# Substitutions in a nanobody directed at ribosome-binding factor A

A tyrosine projecting from a helix marks the centre of this site on ribosome-binding factor A from a Marinimicrobia bacterium. All three complementarity-determining regions (CDRs) of the starting nanobody converge on it. Every structure and effect described here is computed from a model of the interface, not measured.

Target sequence: MTISINSIKPYKRSTRLSNQIQKILCSIFIKDMLIDNAIISITKVNLSSDIKLANVHISIFTSNNTDPSEILDRIIKEKKEIKYKMGLLLNAKYVPELKFHLDTSMKSYDEINNLLKK

Starting nanobody: QVQLVESGGGLVQAGGSLRLSCAVSGRTFSDLSPGWFRQAPGKEREFVATISALGRFTLYADSVKGRFTISRDTAKNMVFLQMNSLKIEDTALYYCAVGRLGSGYSARYPEGYDYWGQGTQVTVSS

Predicted starting complex, target first:
């Protein structure tokens, strides 16, 4: 019996959607949400089992003394327009609701430093 | 209780221009995200253009990008579609639609819209 790669694809659709959301949200943050003196990185996107909620984990590094939570609050205030733009770019009719979480992992900071040095 | 009335359709030669208008009544337009769709005879209704409630984001179907421009006038409760460089394949019944932010559907699809007009015919001749 040969296991077809097509028989696996439907089970992995939620993983592909979460990756798609991550790429789209990254582009929106870079192109459409110009926030001075901050580097915003999406570290992961977790979809709910019913695919109606996307939990978006965001790492924020500032080049000044700005509290990362203040930057997050600005993002949250724009959530409806961000979701609208994401929905236009997704290859799907249904658009998950967005919930943003601050990621305080020190690994995320090191990863950004490495990208900036290279 | 939102009503939409399209106008500005008609017969135009290929390469010509038309401006479609959509008057929105029955509630505050600033809470609504408008879009334009079209349907040619025997075809499925297709997306043309949409603009977000705050006007910050727009999207156009690839077939009309660079030729059509969606805009809105919130003070007059109007939405517009400027159509330039019209082609024979643009011939269709054009629908104005509006939907609320927070729907579970993308504004690219008809399911993202709660209210629809009756349509205005655009016919492009050679």

Numbering is sequential along each chain and follows no antibody scheme. The central tyrosine, target Tyr84, is flanked by Lys80, Glu81, Lys83, Lys85 and Leu88. The binder's CDR2 lies against this helix, while CDR3 also reaches the following target loop, including Lys93, Tyr94 and Val95. Each trial modifies the best design so far and is judged against it.

## 1. L59I and G102T

Together, L59I and G102T are predicted to be deleterious and are discarded. Binder Leu59 originally rests on target Leu88, and binder Gly102 grazes target Lys83. The variant cannot be placed reliably. Either β-branched replacement might fit poorly, but their effects are not separable.

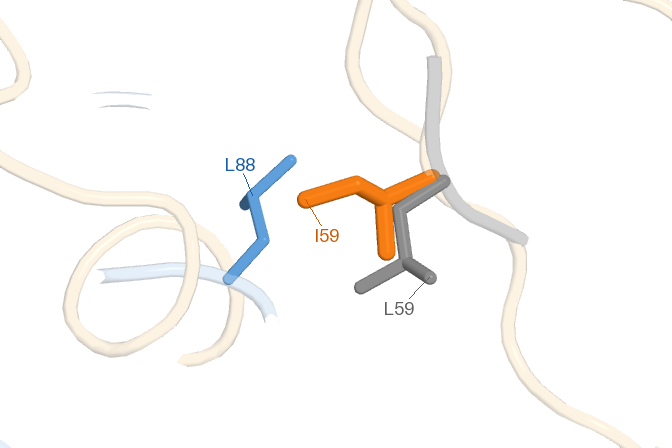
L59I beside target Leu88, overlaid on the earlier pose, with the old side chain gray, the new one orange and the target blue. Each close-up shows one of several predicted models, with close polar atoms joined by dashes; the text counts only contacts that most of the models share.

## 2. L54S and S106E

The pair L54S and S106E is predicted to destabilize the complex greatly. Beforehand, binder Leu54 lies against target Glu81, while binder Ser106 hydrogen-bonds to the target backbone at Gly87 and Lys93. No dependable arrangement emerges afterwards. Glutamate may be too long for the serine's niche, although lost leucine packing could also matter.

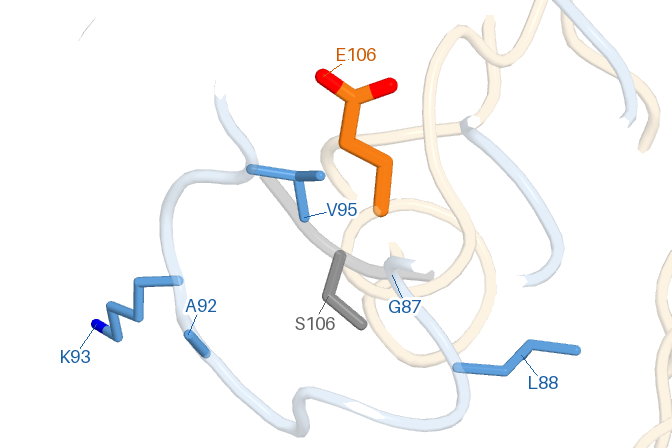
S106E with target Gly87, Leu88, Ala92, Lys93 and Val95.

## 3. S103R

S103R is predicted to be neutral and is not retained. The backbone of binder Ser103 hydrogen-bonds to target Lys83, whereas the arginine only brushes target Tyr94. That bond therefore appears dispensable.

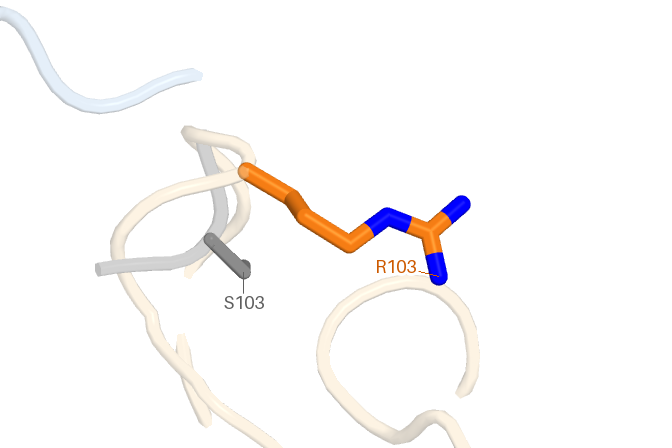
S103R, with no target residue near enough to draw.

## 4. A53L and R108W

Combining A53L with R108W is predicted to be severely damaging. Binder Ala53 sits at the edge of target Glu81, and binder Arg108 hydrogen-bonds to the backbone of target Leu88. The variant's position is unresolved, so crowding by bulky hydrophobic groups and loss of the arginine's bond both remain plausible causes.

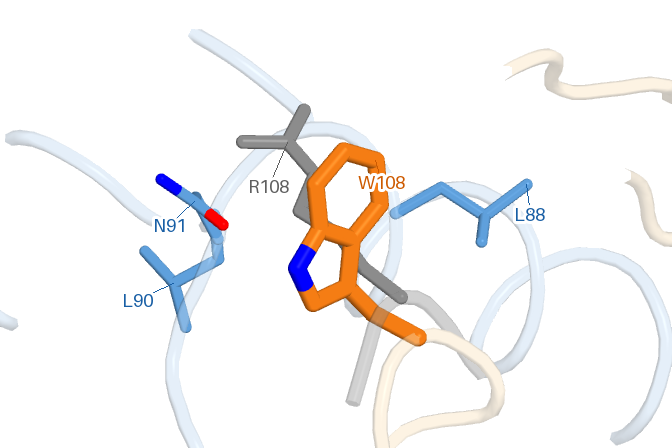
R108W with target Leu88, Leu90 and Asn91.

## 5. S52I and F57I

Strong destabilization is predicted for S52I with F57I. Binder Ser52 hydrogen-bonds to target Glu81 and Tyr84, and binder Phe57 lies against target Asp32, Glu81, Tyr84 and Lys85. Isoleucine supplies neither a hydroxyl nor a flat ring, and either loss might explain why no convincing complex is modelled.

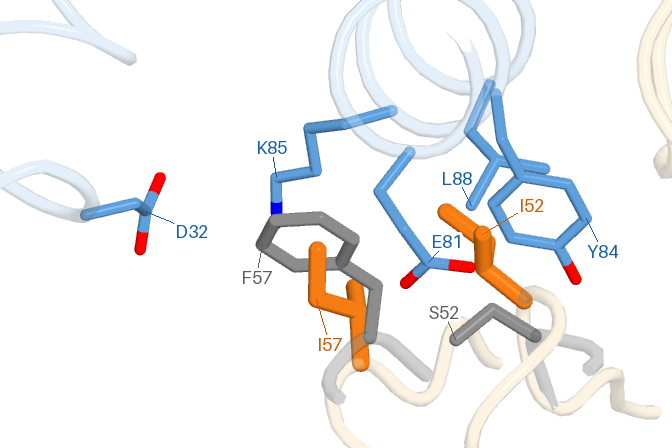
F57I and S52I overlaid on the earlier pose, with target Asp32, Glu81, Tyr84, Lys85 and Leu88.

## 6. L101D and P110E

L101D and P110E are jointly predicted to be beneficial, and both enter the best design so far. Binder Leu101 touches target Lys80 and Tyr84, while the aspartate keeps only the lysine contact. Binder position 110 makes no persistent contact in either form. Added negative charge may suit this lysine-rich surface, but neither substitution can be credited alone.

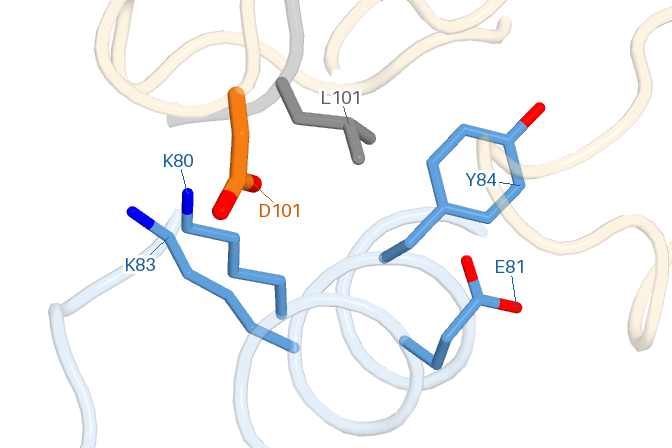
L101D with target Lys80, Glu81, Lys83 and Tyr84.

## 7. P34A

P34A is predicted to stabilize the complex and is carried forward. Neither proline nor alanine at this CDR1 position steadily touches the target, so contacts do not explain the gain. A less constrained backbone might help neighbouring binder Ser33 settle against target Tyr84.

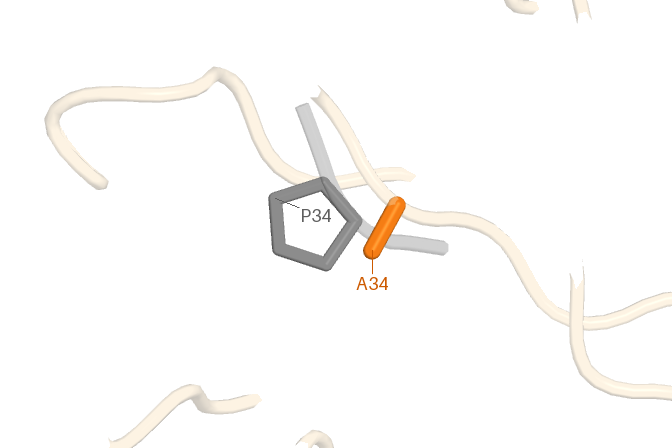
P34A, with no target residue within drawing range.

## 8. Y109F

Y109F is predicted to be tolerated, without gain, and tyrosine stays. Either ring at binder position 109 leans on target Lys93, suggesting that the hydroxyl adds little.

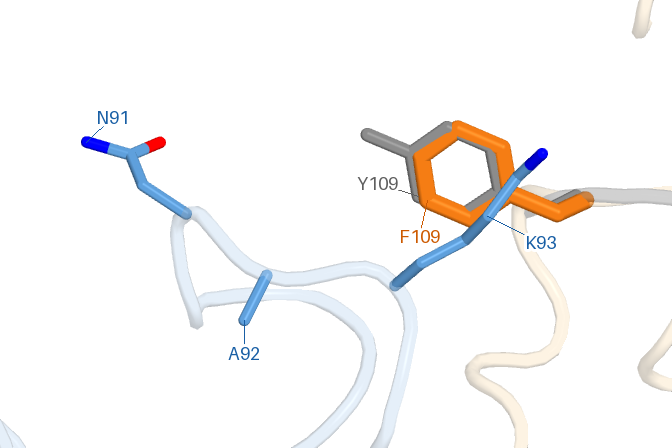
Y109F with target Asn91, Ala92 and Lys93.

## 9. F57L

F57L is predicted to be highly deleterious. Binder Phe57 spans target Asp32, Glu81, Tyr84 and Lys85, and with leucine the nanobody has no reliable placement. Because this substitution stands alone, it suggests that hydrophobicity is insufficient here and that the broad aromatic face matters.

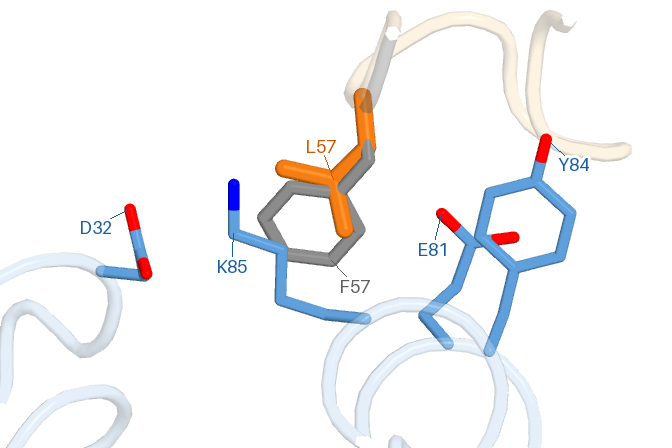
F57L overlaid on the earlier pose, with target Asp32, Glu81, Tyr84 and Lys85.

## 10. G104D

G104D is predicted to be advantageous and joins the best design so far. Binder Gly104 shares a main-chain hydrogen bond with target Val95. Aspartate preserves it while adding a salt bridge to target Lys83 and packing against target Tyr94. These gains apparently outweigh the nearby negative charge of target Glu97.

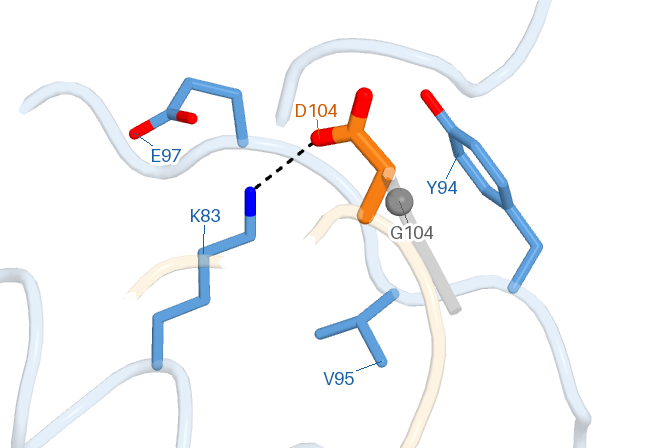
G104D with target Lys83, Tyr94, Val95 and Glu97.

## 11. D101G

D101G is predicted to destabilize the complex, so aspartate remains. Binder Asp101 rests on target Lys80, close to the like-charged Glu81, whereas glycine merely skims target Tyr84. Binder Gly102 also loses its backbone bond to target Lys83, and binder Asp104 its packing against target Tyr94. A side chain at position 101 may thus help hold this stretch of CDR3 in place.

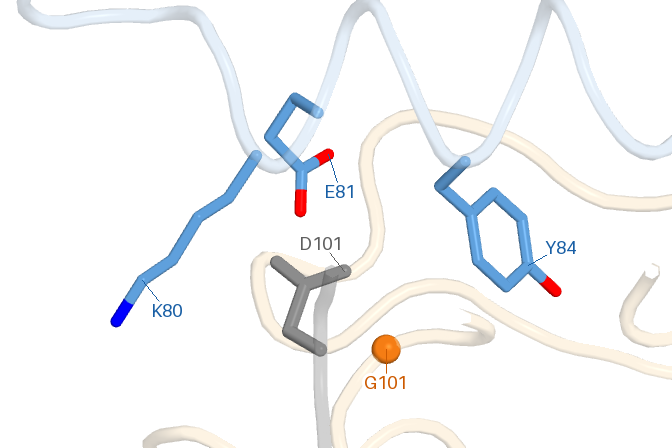
D101G with target Lys80, Glu81 and Tyr84.

## 12. Y109W

A neutral effect is predicted for Y109W, which is set aside. Tryptophan meets target Lys93 as binder Tyr109 does. With the phenylalanine result, this implies that aromatic rings of different sizes serve about equally well.

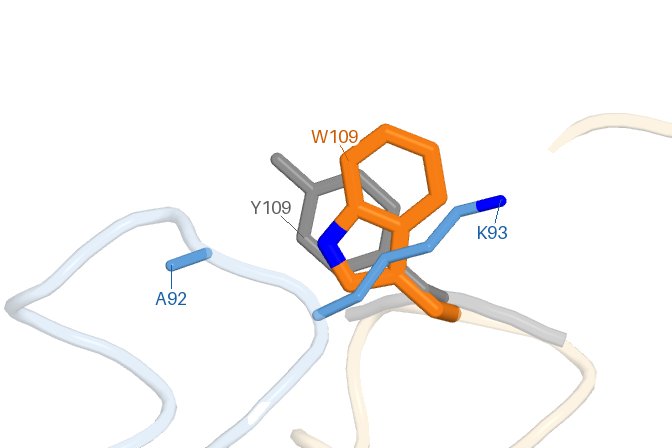
Y109W with target Ala92 and Lys93.

## 13. E111K

The charge reversal E111K is predicted to be tolerated, though it brings no advantage and is not kept. Binder Glu111 packs and forms a salt bridge with target Lys93, while the new lysine finds no lasting partner. The bridge seems to contribute little, as is common for ion pairs exposed to water.

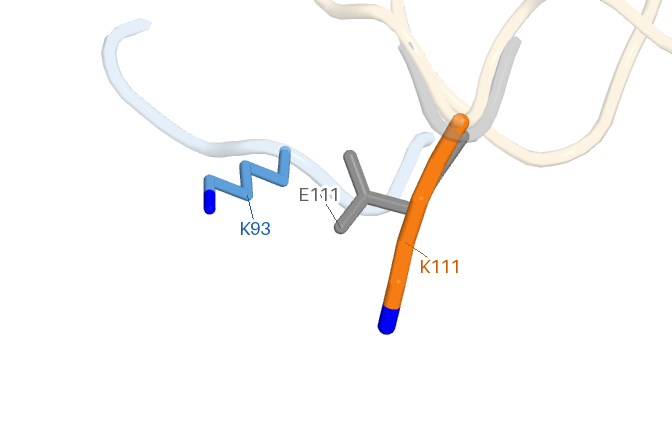
E111K with target Lys93.

## 14. S103D and Y105F

S103D with Y105F is predicted to be neutral, and neither is adopted. Binder position 103 trades its backbone bond to target Lys83 for glancing contact with Lys83 and Val95. The ring at binder position 105 shifts from target Tyr94 to Lys93. These changes may be individually minor or may offset one another.

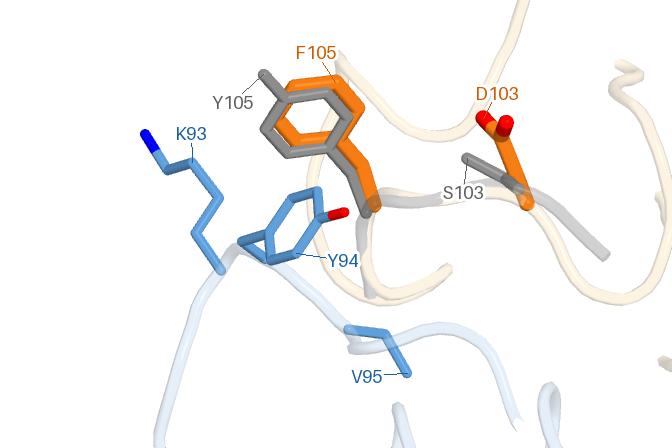
Y105F and S103D with target Lys93, Tyr94 and Val95.

## 15. F57T

F57T is predicted to be very damaging and yields no trustworthy pose. Small, polar threonine probably cannot cover the surface that binder Phe57 occupies between target Asp32 and the Tyr84 helix, in keeping with the leucine result.

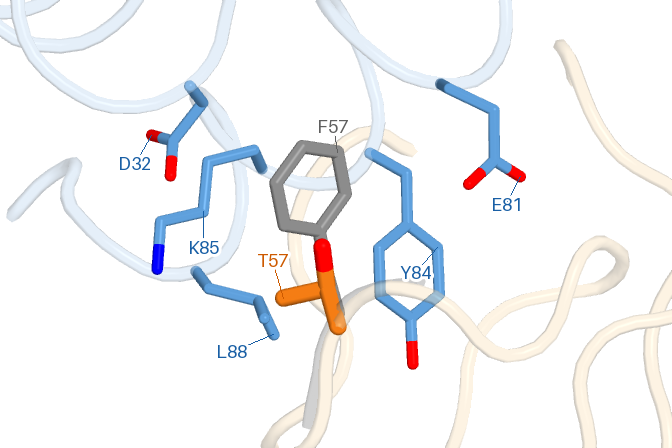
F57T overlaid on the earlier pose, with target Asp32, Glu81, Tyr84, Lys85 and Leu88.

## 16. R100E and S103N

The prediction for R100E with S103N is neutral, leaving the best design so far unchanged. Binder position 100 has no consistent target partner with either charge, and binder Asn103 retains serine's backbone bond to target Lys83. The similar contacts fit the similar outcome.

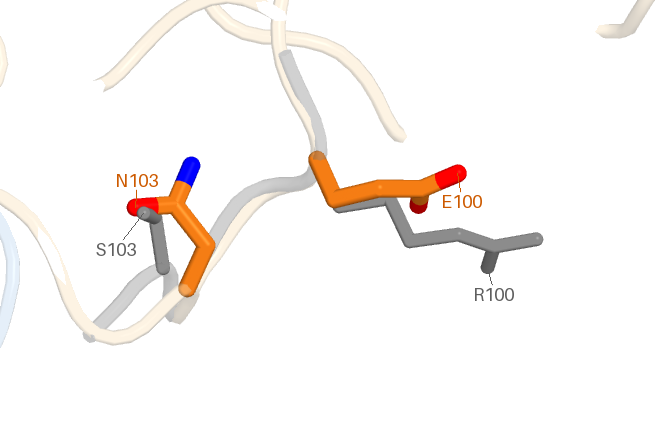
S103N and R100E, with no target residue close enough to show.

## 17. I51V and F57E

I51V and F57E together are predicted to destabilize the complex severely. Binder Ile51 bonds to target Tyr84 through its backbone, which valine could in principle also do. Glutamate, however, would replace the ring of binder Phe57 with a negative charge near target Asp32 and Glu81. F57E is the likelier cause, although it is not isolated and the variant's placement is uncertain.

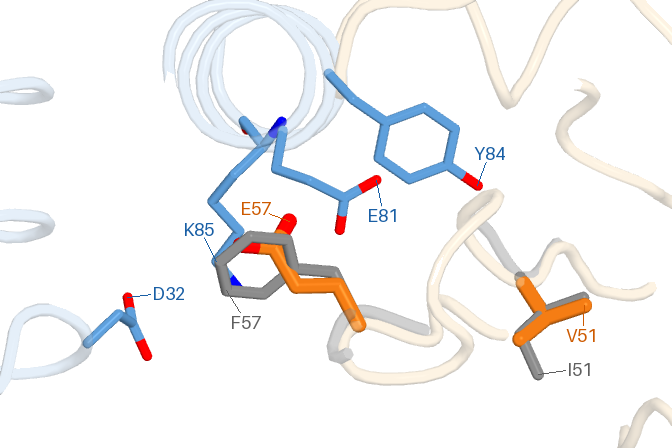
F57E and I51V overlaid on the earlier pose, with target Asp32, Glu81, Tyr84 and Lys85.

## The final design and the preferences of the site

The best design overall carries P34A, L101D, G104D and P110E. It is predicted to form a far more favorable complex than the starting nanobody, with moderate confidence in the modelled interface.

Final sequence: QVQLVESGGGLVQAGGSLRLSCAVSGRTFSDLSAGWFRQAPGKEREFVATISALGRFTLYADSVKGRFTISRDTAKNMVFLQMNSLKIEDTALYYCAVGRDGSDYSARYEEGYDYWGQGTQVTVSS

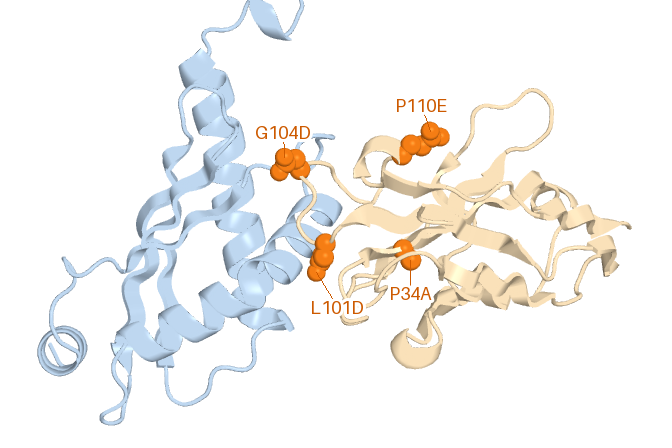
The final complex, with the target pale blue, the binder pale orange and the substituted side chains as orange spheres.

The predictions favor a binder that encloses target Tyr84 and keeps phenylalanine at its own position 57. In CDR3 they favor aspartate at 104, paired with target Lys83, and aspartate over glycine at 101, beside target Lys80. Away from direct contact, alanine is preferred to proline at binder position 34, while Glu110 is supported only in combination with Asp101. Binder Ser52, Ser106 and Arg108 supply hydrogen bonds, and Leu54 and Leu59 supply packing. They appear worth preserving, though the evidence comes only from paired substitutions.

Binder positions 100, 103, 105, 109 and 111 accept the replacements tried without predicted gain, with only aromatics examined at 105 and 109. The predictions disfavor aliphatic, small polar or acidic residues at 57, glycine at 101 and, more tentatively, added bulk where small binder residues approach the target helix.